# Designing a nanobody against YfcL

Target, the YfcL protein from Oceanospirillales: MQPPAYNKRAQQLHFTLSEMEQTAPAEQLFALGYLIPQIELVAEHADIPDDADFDQVFETWLSQVFNEDDLSQEDRDEIHSVWHQARLATPR

Starting nanobody (both chains numbered sequentially): QVQLVETGGGSVQAGDSLTLSCAASERISNFFWMGWYRQVPGKEREPVAALNIGSGITNYADSVEGRFTISRDNAKNTMYLRMSSLKPEDTAVYYCAALVRKSPTRIKSYWGQGTQVTVSS

Here is the predicted structure of the unmutated complex.
């Protein structure tokens, strides 16, 4: 059975984040540790439409988990900053 | 739910070594990430060291690289921070932190209460 179309984008972003982790400054370590497994969780979600924009789906997911996790604003800002950096480094 | 307890803090002289422990109430082999932070009163908390549990990759703040080593003992559910060549600038409250899967779709952060390290010149 073929994987959903958004899986390629998820795999590319996962690779980018993993590469960033190897050279990350200390300020990004928590954000990378947060983001990498979240990519895996979202990619496992079977009811996401095949033509969905993975980046938008992921950003919606992050907003939902931020409401449940007691993260500081500084942590949230760094997670968003690292996410946007990964998106820029992972052209469509 | 997950409890993290730091121990091993204390007062030492510049140049001494000290090892901090972070004991977890669940198996750390199942965590995604663990790390150490420190905070000086009146300043923001800053990262010190981090460990990706799955990959084994470690990272350090520039100010401690070469002097501090993060490690773990999965059998004891404990993470360590070995601090050598301590400087007065390393004086702070040290916190451990972890990222843990708590449901099929959620990852949560947990923090310890901190342990004081004081380095005298």
């Amino acid at each position: 059975m073929q994987p959903p179309a958004y899986n390629k984008r998820a795999q590319q972003l996962h690779f980018t984040l993993s590469e960033m982790e190897q050279t990350a400054p200390a300020e990004q370590l928590f954000a990378l540790g947060y983001l990498i497994p979240q990519i895996e969780l979202v990619a496992e979600h079977a009811d996401i439409p095949d033509d969905a924009d993975f980046d938008q789906v992921f950003e919606t997911w992050l907003s939902q988990v931020f409401n449940e996790d007691d993260l500081s604003q500084e942590d949230r800002d760094e997670i968003h900053s690292v996410w946007h950096q990964a998106r820029l480094a992972t052209p469509r | 739910q997950v409890q993290l307890v730091e121990t091993g803090g204390g007062s030492v002289q510049a140049g001494d070594s000290l090892t901090l422990s972070c004991a977890a109430s669940e198996r750390i082999s199942n965590f995604f990430w663990m790390g150490w932070y420190r905070q000086v009163p009146g300043k923001e908390r800053e990262p010190v060291a981090a460990l990706n549990i799955g990959s084994g990759i470690t990272n350090y703040a520039d100010s401690v690289e070469g002097r501090f080593t993060i490690s773990r003992d999965n059998a004891k559910n404990t993470m360590y921070l070995r601090m050598s060549s301590l400087k007065p600038e390393d004086t702070a409250v040290y916190y451990c932190a972890a990222l843990v899967r708590k449901s099929p779709t959620r990852i949560k952060s947990y923090w310890g209460q901190g342990t004081q390290v004081t380095v005298s010149s």

All structures and outcomes here were predicted by computation, and none was tested experimentally.

## Candidate 1

With lysine in place of the binder's Ile107, predicted affinity fell sharply. This CDR3 isoleucine had packed against the target's Pro37, Gln38 and Leu41, whereas the candidate had no reliable pose. A charged amine probably suited that largely nonpolar helical surface poorly. The starting design remained the current lead.

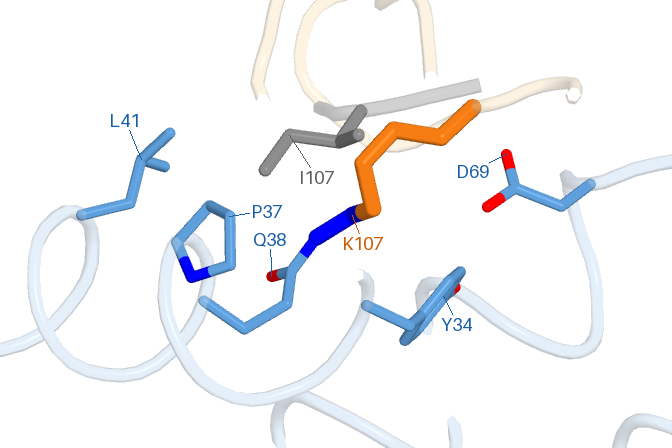
Lysine in place of Ile107 near the target's Pro37, Gln38 and Leu41, with the old side chain gray, the new orange and target residues blue. Each close-up shows one of several predicted models, with close polar atoms joined by dashes; the description keeps to bonds found in a majority of the models.

## Candidate 2

When tryptophan in place of Phe32 and asparagine in place of Ser109 were introduced, the modelled complex was weaker. Phe32, in CDR1, had rested on the target's Pro37, and Ser109, in CDR3, on its Phe30. Either larger side chain might have crowded its site, but no dependable pose emerged to show which.

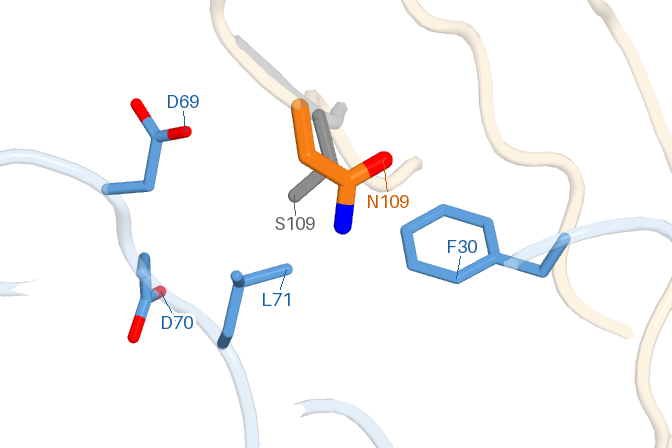
Asparagine in place of Ser109 near the target's Phe30 and Asp69.

## Candidate 3

Our calculations indicated that histidine in place of Asn52, tyrosine in place of Leu99, lysine in place of Arg106 and leucine in place of Ile107 together disfavored complex formation. The old residues had supplied a hydrogen bond to the target's Glu21, a salt bridge to Glu68 and packing along the helix from Phe30 to Leu41. With the new pose uncertain, no single replacement could be blamed.

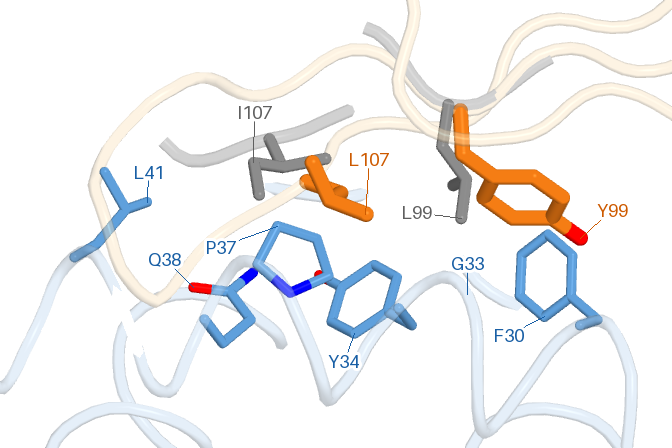
Leucine in place of Ile107 and tyrosine in place of Leu99, overlaid on the earlier pose near the target's Phe30, Tyr34 and Leu41.

## Candidate 4

Tryptophan in place of Asn59 and methionine in place of Arg101 seemed to leave predicted affinity much lower. Asn59, in CDR2, had lain against the target's Leu29, and Arg101, in CDR3, against Leu41. Both replacements offered more hydrophobic surface to a leucine, yet no convincing complex formed, suggesting that hydrophobicity alone was insufficient.

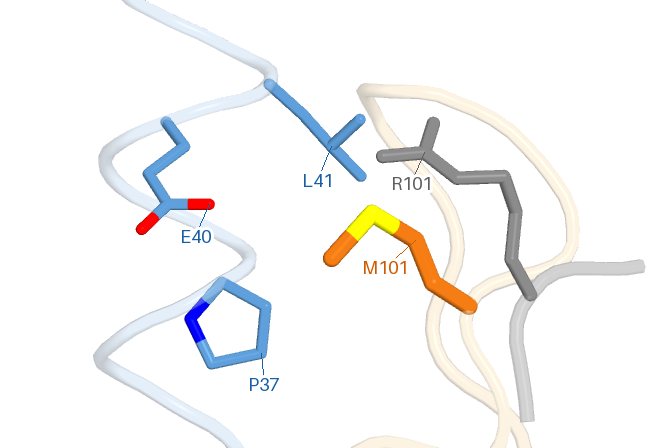
Methionine in place of Arg101, overlaid on the earlier pose near the target's Pro37, Glu40 and Leu41.

## Candidate 5

Swapping in valine in place of Ala50 gave a weaker predicted binder. The alanine, in CDR2, had packed on the target's Leu29, and the candidate could not be placed with confidence. There may have been room for one methyl group but not a branched side chain.

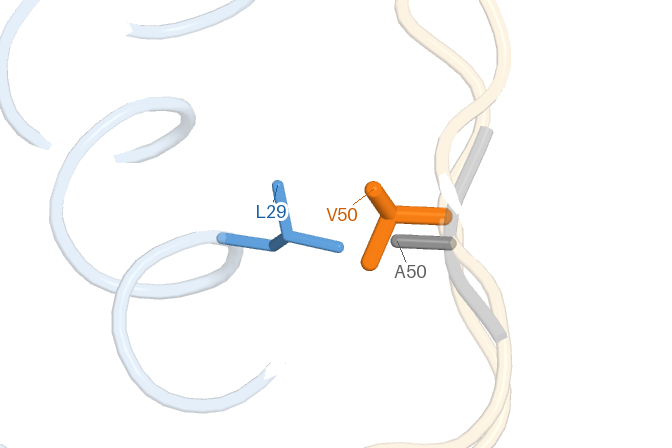
Valine in place of Ala50 beside the target's Leu29.

## Candidate 6

With glutamine in place of Asn52, isoleucine in place of Arg101, valine in place of Ile107 and glutamate in place of Ser109, expected affinity dropped steeply. The original residues had touched the target's Glu21, Phe30, Pro37, Gln38 and Leu41. Glutamate may have been repelled by the target's nearby Asp69, although the unresolved pose left the cause open.

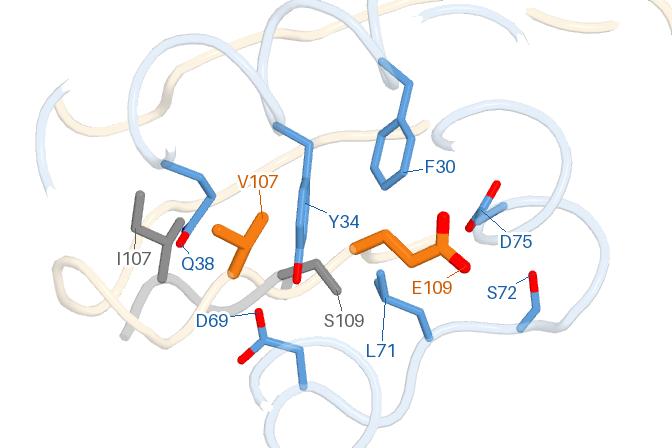
Valine in place of Ile107 and glutamate in place of Ser109 near the target's Phe30, Gln38 and Asp69.

## Candidate 7

With isoleucine in place of Leu99, binding was predicted to be better. Both side chains packed from CDR3 onto the target's Phe30, Gly33 and Tyr34, and the binder's Thr105 actually lost its packing on the target's Trp61. The contacts therefore did not explain the gain, though isoleucine's branch nearer the backbone may have fitted the hollow at glycine more closely. This candidate became the current lead.

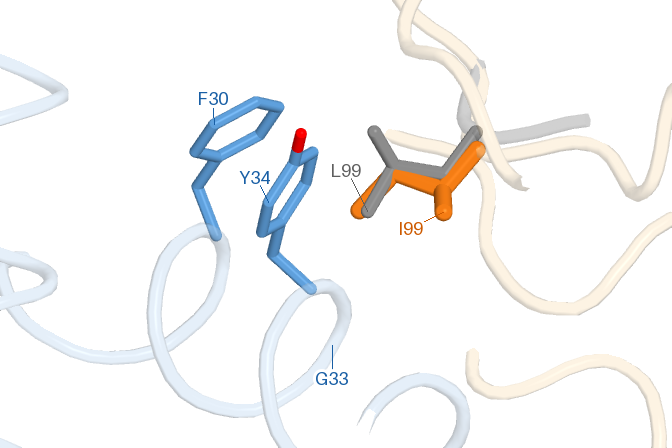
Isoleucine in place of Leu99 beside the target's Phe30, Gly33 and Tyr34.

## Candidate 8

When leucines in place of Ile99, Arg101 and Ile107 were introduced with serine in place of Arg106, the modelled complex was far weaker. No trustworthy pose remained. Serine could not reproduce the salt bridge to the target's Glu68, and the leucines reshaped the CDR3 surface facing Phe30 through Leu41; either could have contributed.

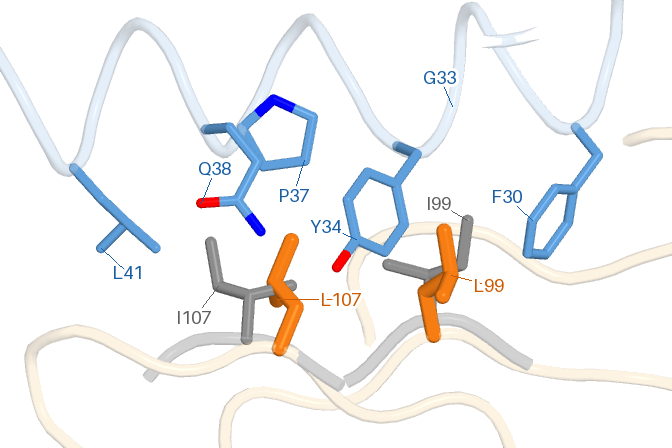
Leucines in place of Ile107 and Ile99 near the target's Phe30, Tyr34, Pro37 and Leu41.

## Candidate 9

Calculations indicated that tryptophan in place of Phe32, isoleucine in place of Ala50, lysine in place of Arg101 and arginine in place of Lys108 strongly disfavored complex formation. The last two preserved charge near the target's Leu41 and Asp69, while the first two added bulk at its Pro37 and Leu29. Crowding would agree with candidates 2 and 5, but the pose was too uncertain to confirm it.

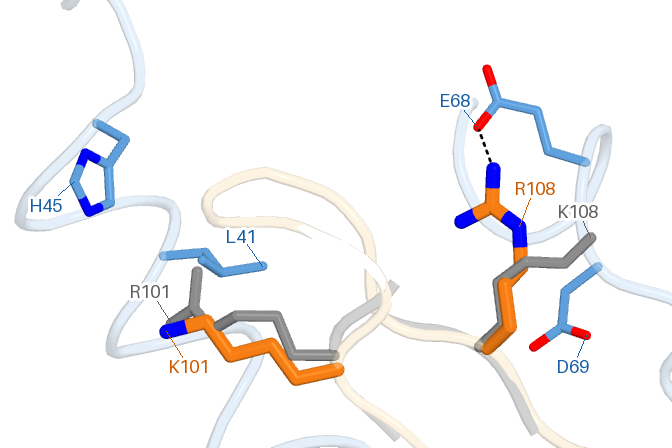
Arginine in place of Lys108 and lysine in place of Arg101 near the target's Leu41, His45 and Asp69.

## Candidate 10

It appeared that threonine in place of Ser55 and leucine in place of Ile99 left computed affinity lower. Neither residue at 55 touched the target consistently. Leucine kept the packing on the target's Phe30, Gly33 and Tyr34, and Thr105 and Arg106 even gained packing. Since this reversed candidate 7, the shape of residue 99 was the likelier cause.

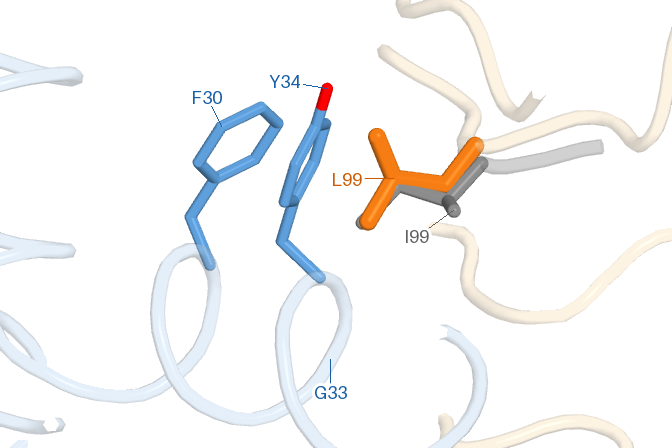
Leucine in place of Ile99 beside the target's Phe30, Gly33 and Tyr34.

## Candidate 11

Swapping in leucine in place of Phe32, aspartate in place of Arg106, valine in place of Ile107 and threonine in place of Ser109 gave a far weaker predicted binder. In the current lead, Arg106 paired with the target's Glu68, and Ser109 hydrogen-bonded to Asp69. Aspartate presumably turned attraction into repulsion, but four replacements and an unreliable pose prevented a firm assignment.

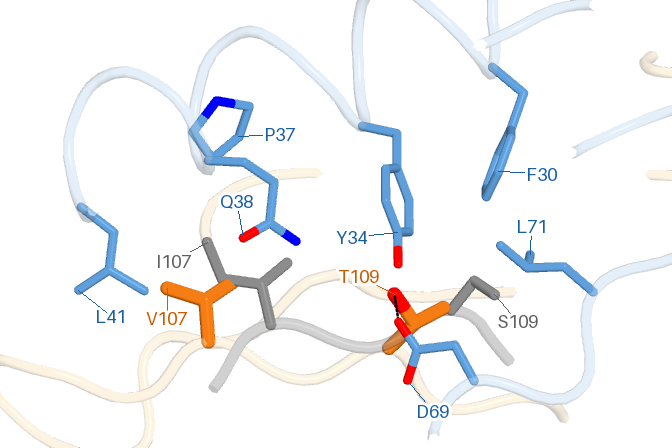
Threonine in place of Ser109 and valine in place of Ile107 near the target's Phe30, Gln38 and Asp69.

## Candidate 12

With alanine in place of Arg101 and asparagine in place of Arg106, predicted affinity fell. Residue 101 lost its faint contact with the target's Leu41 and His45, and residue 106 merely grazed Glu68. New contacts from the binder's Asn59 and Pro104 apparently did not compensate. The missing salt bridge was a plausible cause, though it was not tested alone.

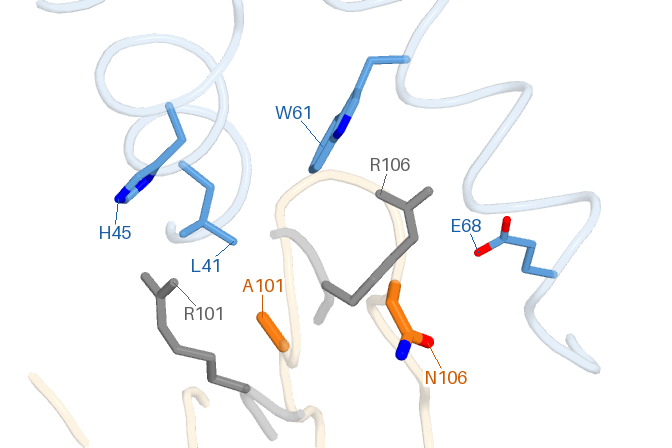
Asparagine in place of Arg106 and alanine in place of Arg101 near the target's Leu41, His45 and Glu68.

## Candidate 13

With histidine in place of Asn52, binding was likely to be poorer, according to the prediction. Histidine still packed against the target's Glu21 but lost the hydrogen bond. The CDR2 amide seemed to position a donor for the glutamate in a way the ring could not.

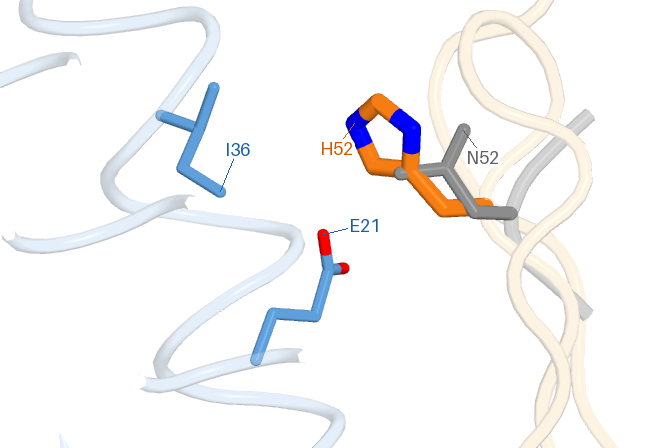
Histidine in place of Asn52 near the target's Glu21 and Ile36.

## Candidate 14

When leucine in place of Ile57 and glutamine in place of Thr105 were introduced, the modelled complex was tighter. Isoleucine had packed on the target's Gln22, whereas leucine also reached Glu21. Residue 105 still only brushed the target's Leu41 and Trp61, and the binder's Pro47 lost contact with Glu27. Broader CDR2 packing may have helped, although neither replacement was isolated. Both entered the current lead.

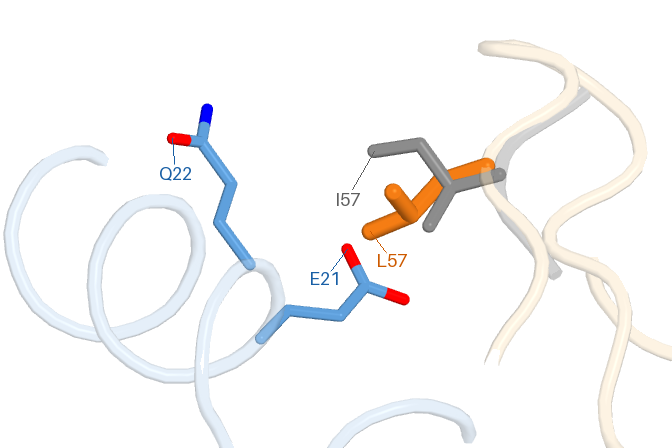
Leucine in place of Ile57 beside the target's Glu21 and Gln22.

## Candidate 15

Our calculations indicated that threonine in place of Ser55, arginine in place of Lys102, valine in place of Gln105 and lysine in place of Arg106 favored complex formation. Residues 55 and 102 made no lasting target contact before or after, and lysine preserved the salt bridge to Glu68. Val105 packed against the target's His45, Ala46 and Trp61, and its backbone hydrogen-bonded to Gln38.

The binder's Ile107 traded Pro37 and Leu41 for Tyr34, while Phe32 and Arg101 took up packing on the target's Leu41. A compact nonpolar residue at 105 may have reseated CDR3, but the credit belonged to the group. All four replacements were carried into the current lead.

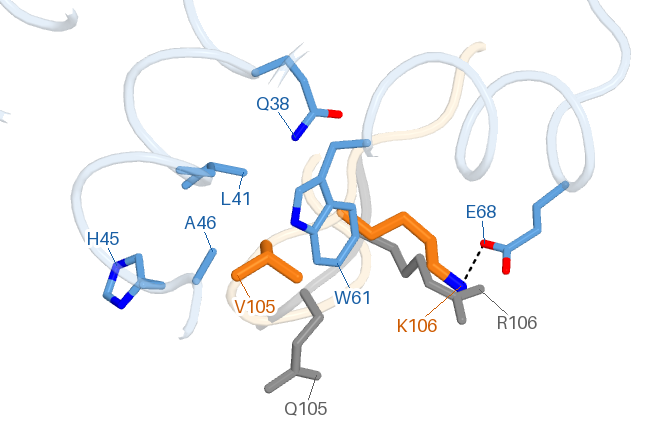
Valine in place of Gln105 and lysine in place of Arg106 near the target's Gln38, His45, Trp61 and Glu68.

## Candidate 16

Tryptophan in place of Phe32, serine in place of Trp33, valine in place of Leu57 and leucine in place of Val105 seemed to leave predicted affinity much lower. Trp33 had covered the target's Leu29, Phe30 and Gly33 and hydrogen-bonded to the Leu29 backbone. Serine could hardly fill that space, but without a credible pose its effect was inseparable from the others.

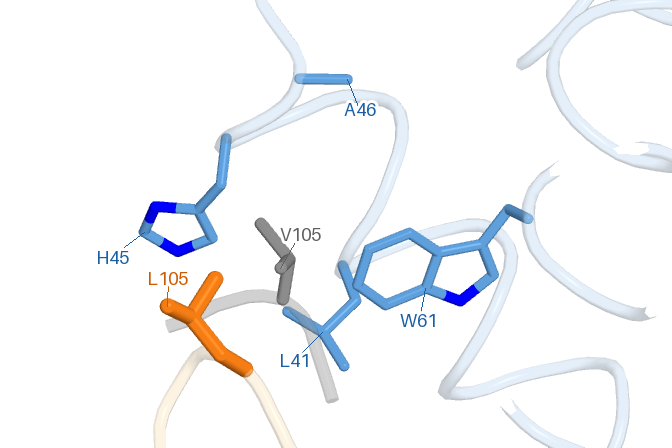
Leucine in place of Val105 near the target's Leu41, His45, Ala46 and Trp61.

## Candidate 17

Swapping in tyrosine in place of Ser109 gave a much weaker predicted binder. The ring packed on the target's Phe30 and Leu71, but both hydrogen bonds to Asp69 disappeared. Despite gains elsewhere, the binder's Trp33 lost packing on Leu29, and Val105 lost its Gln38 hydrogen bond and Ala46 contact. The extra bulk probably shifted the interface.

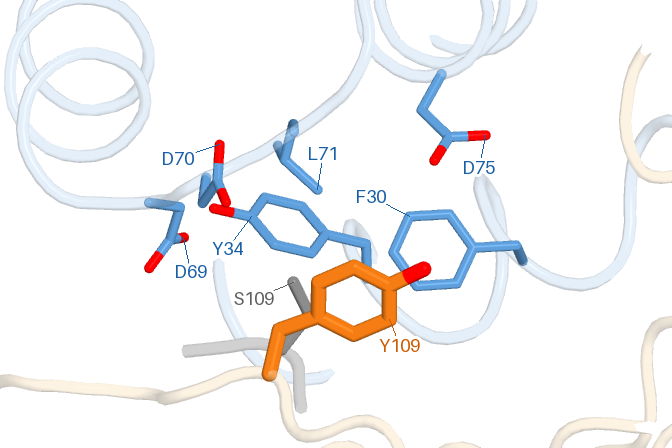
Tyrosine in place of Ser109 near the target's Phe30, Asp69 and Leu71.

## What the predictions favored

Candidate 15 was the best overall, with a confidently modelled interface and far better predicted binding than the starting design. It carried the replacements Thr55, Leu57, Ile99, Arg102, Val105 and Lys106.

Final sequence: QVQLVETGGGSVQAGDSLTLSCAASERISNFFWMGWYRQVPGKEREPVAALNIGTGLTNYADSVEGRFTISRDNAKNTMYLRMSSLKPEDTAVYYCAAIVRRSPVKIKSYWGQGTQVTVSS

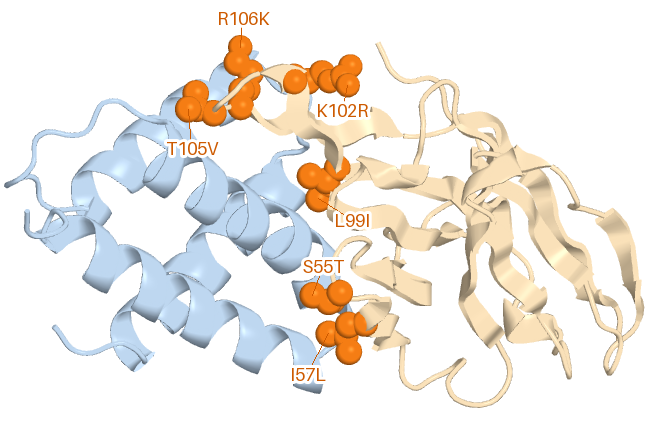
The final complex, with the target pale blue, the binder pale orange and side chains differing from the start as orange spheres.

The predictions favored closely fitted nonpolar side chains along the target's helical face: Trp33 and Ile99 around the target's Phe30 and Gly33, a small Ala50 against Leu29, Phe32 against Pro37 and Leu41, and Ile107 against Tyr34 and Gln38. The best design also set Leu57 against the target's Glu21 and Gln22, and Val105 against His45 and Trp61.

The target's acidic residues appeared to want well-placed polar partners: Asn52 for Glu21, a positive charge at binder position 106 for Glu68, and a small Ser109 for Asp69. Single replacements argued against lysine at 107, valine at 50, histidine at 52 and tyrosine at 109. Combined replacements argued, less directly, against tryptophan at 32, shrinking Trp33, and acidic residues at 106 or 109.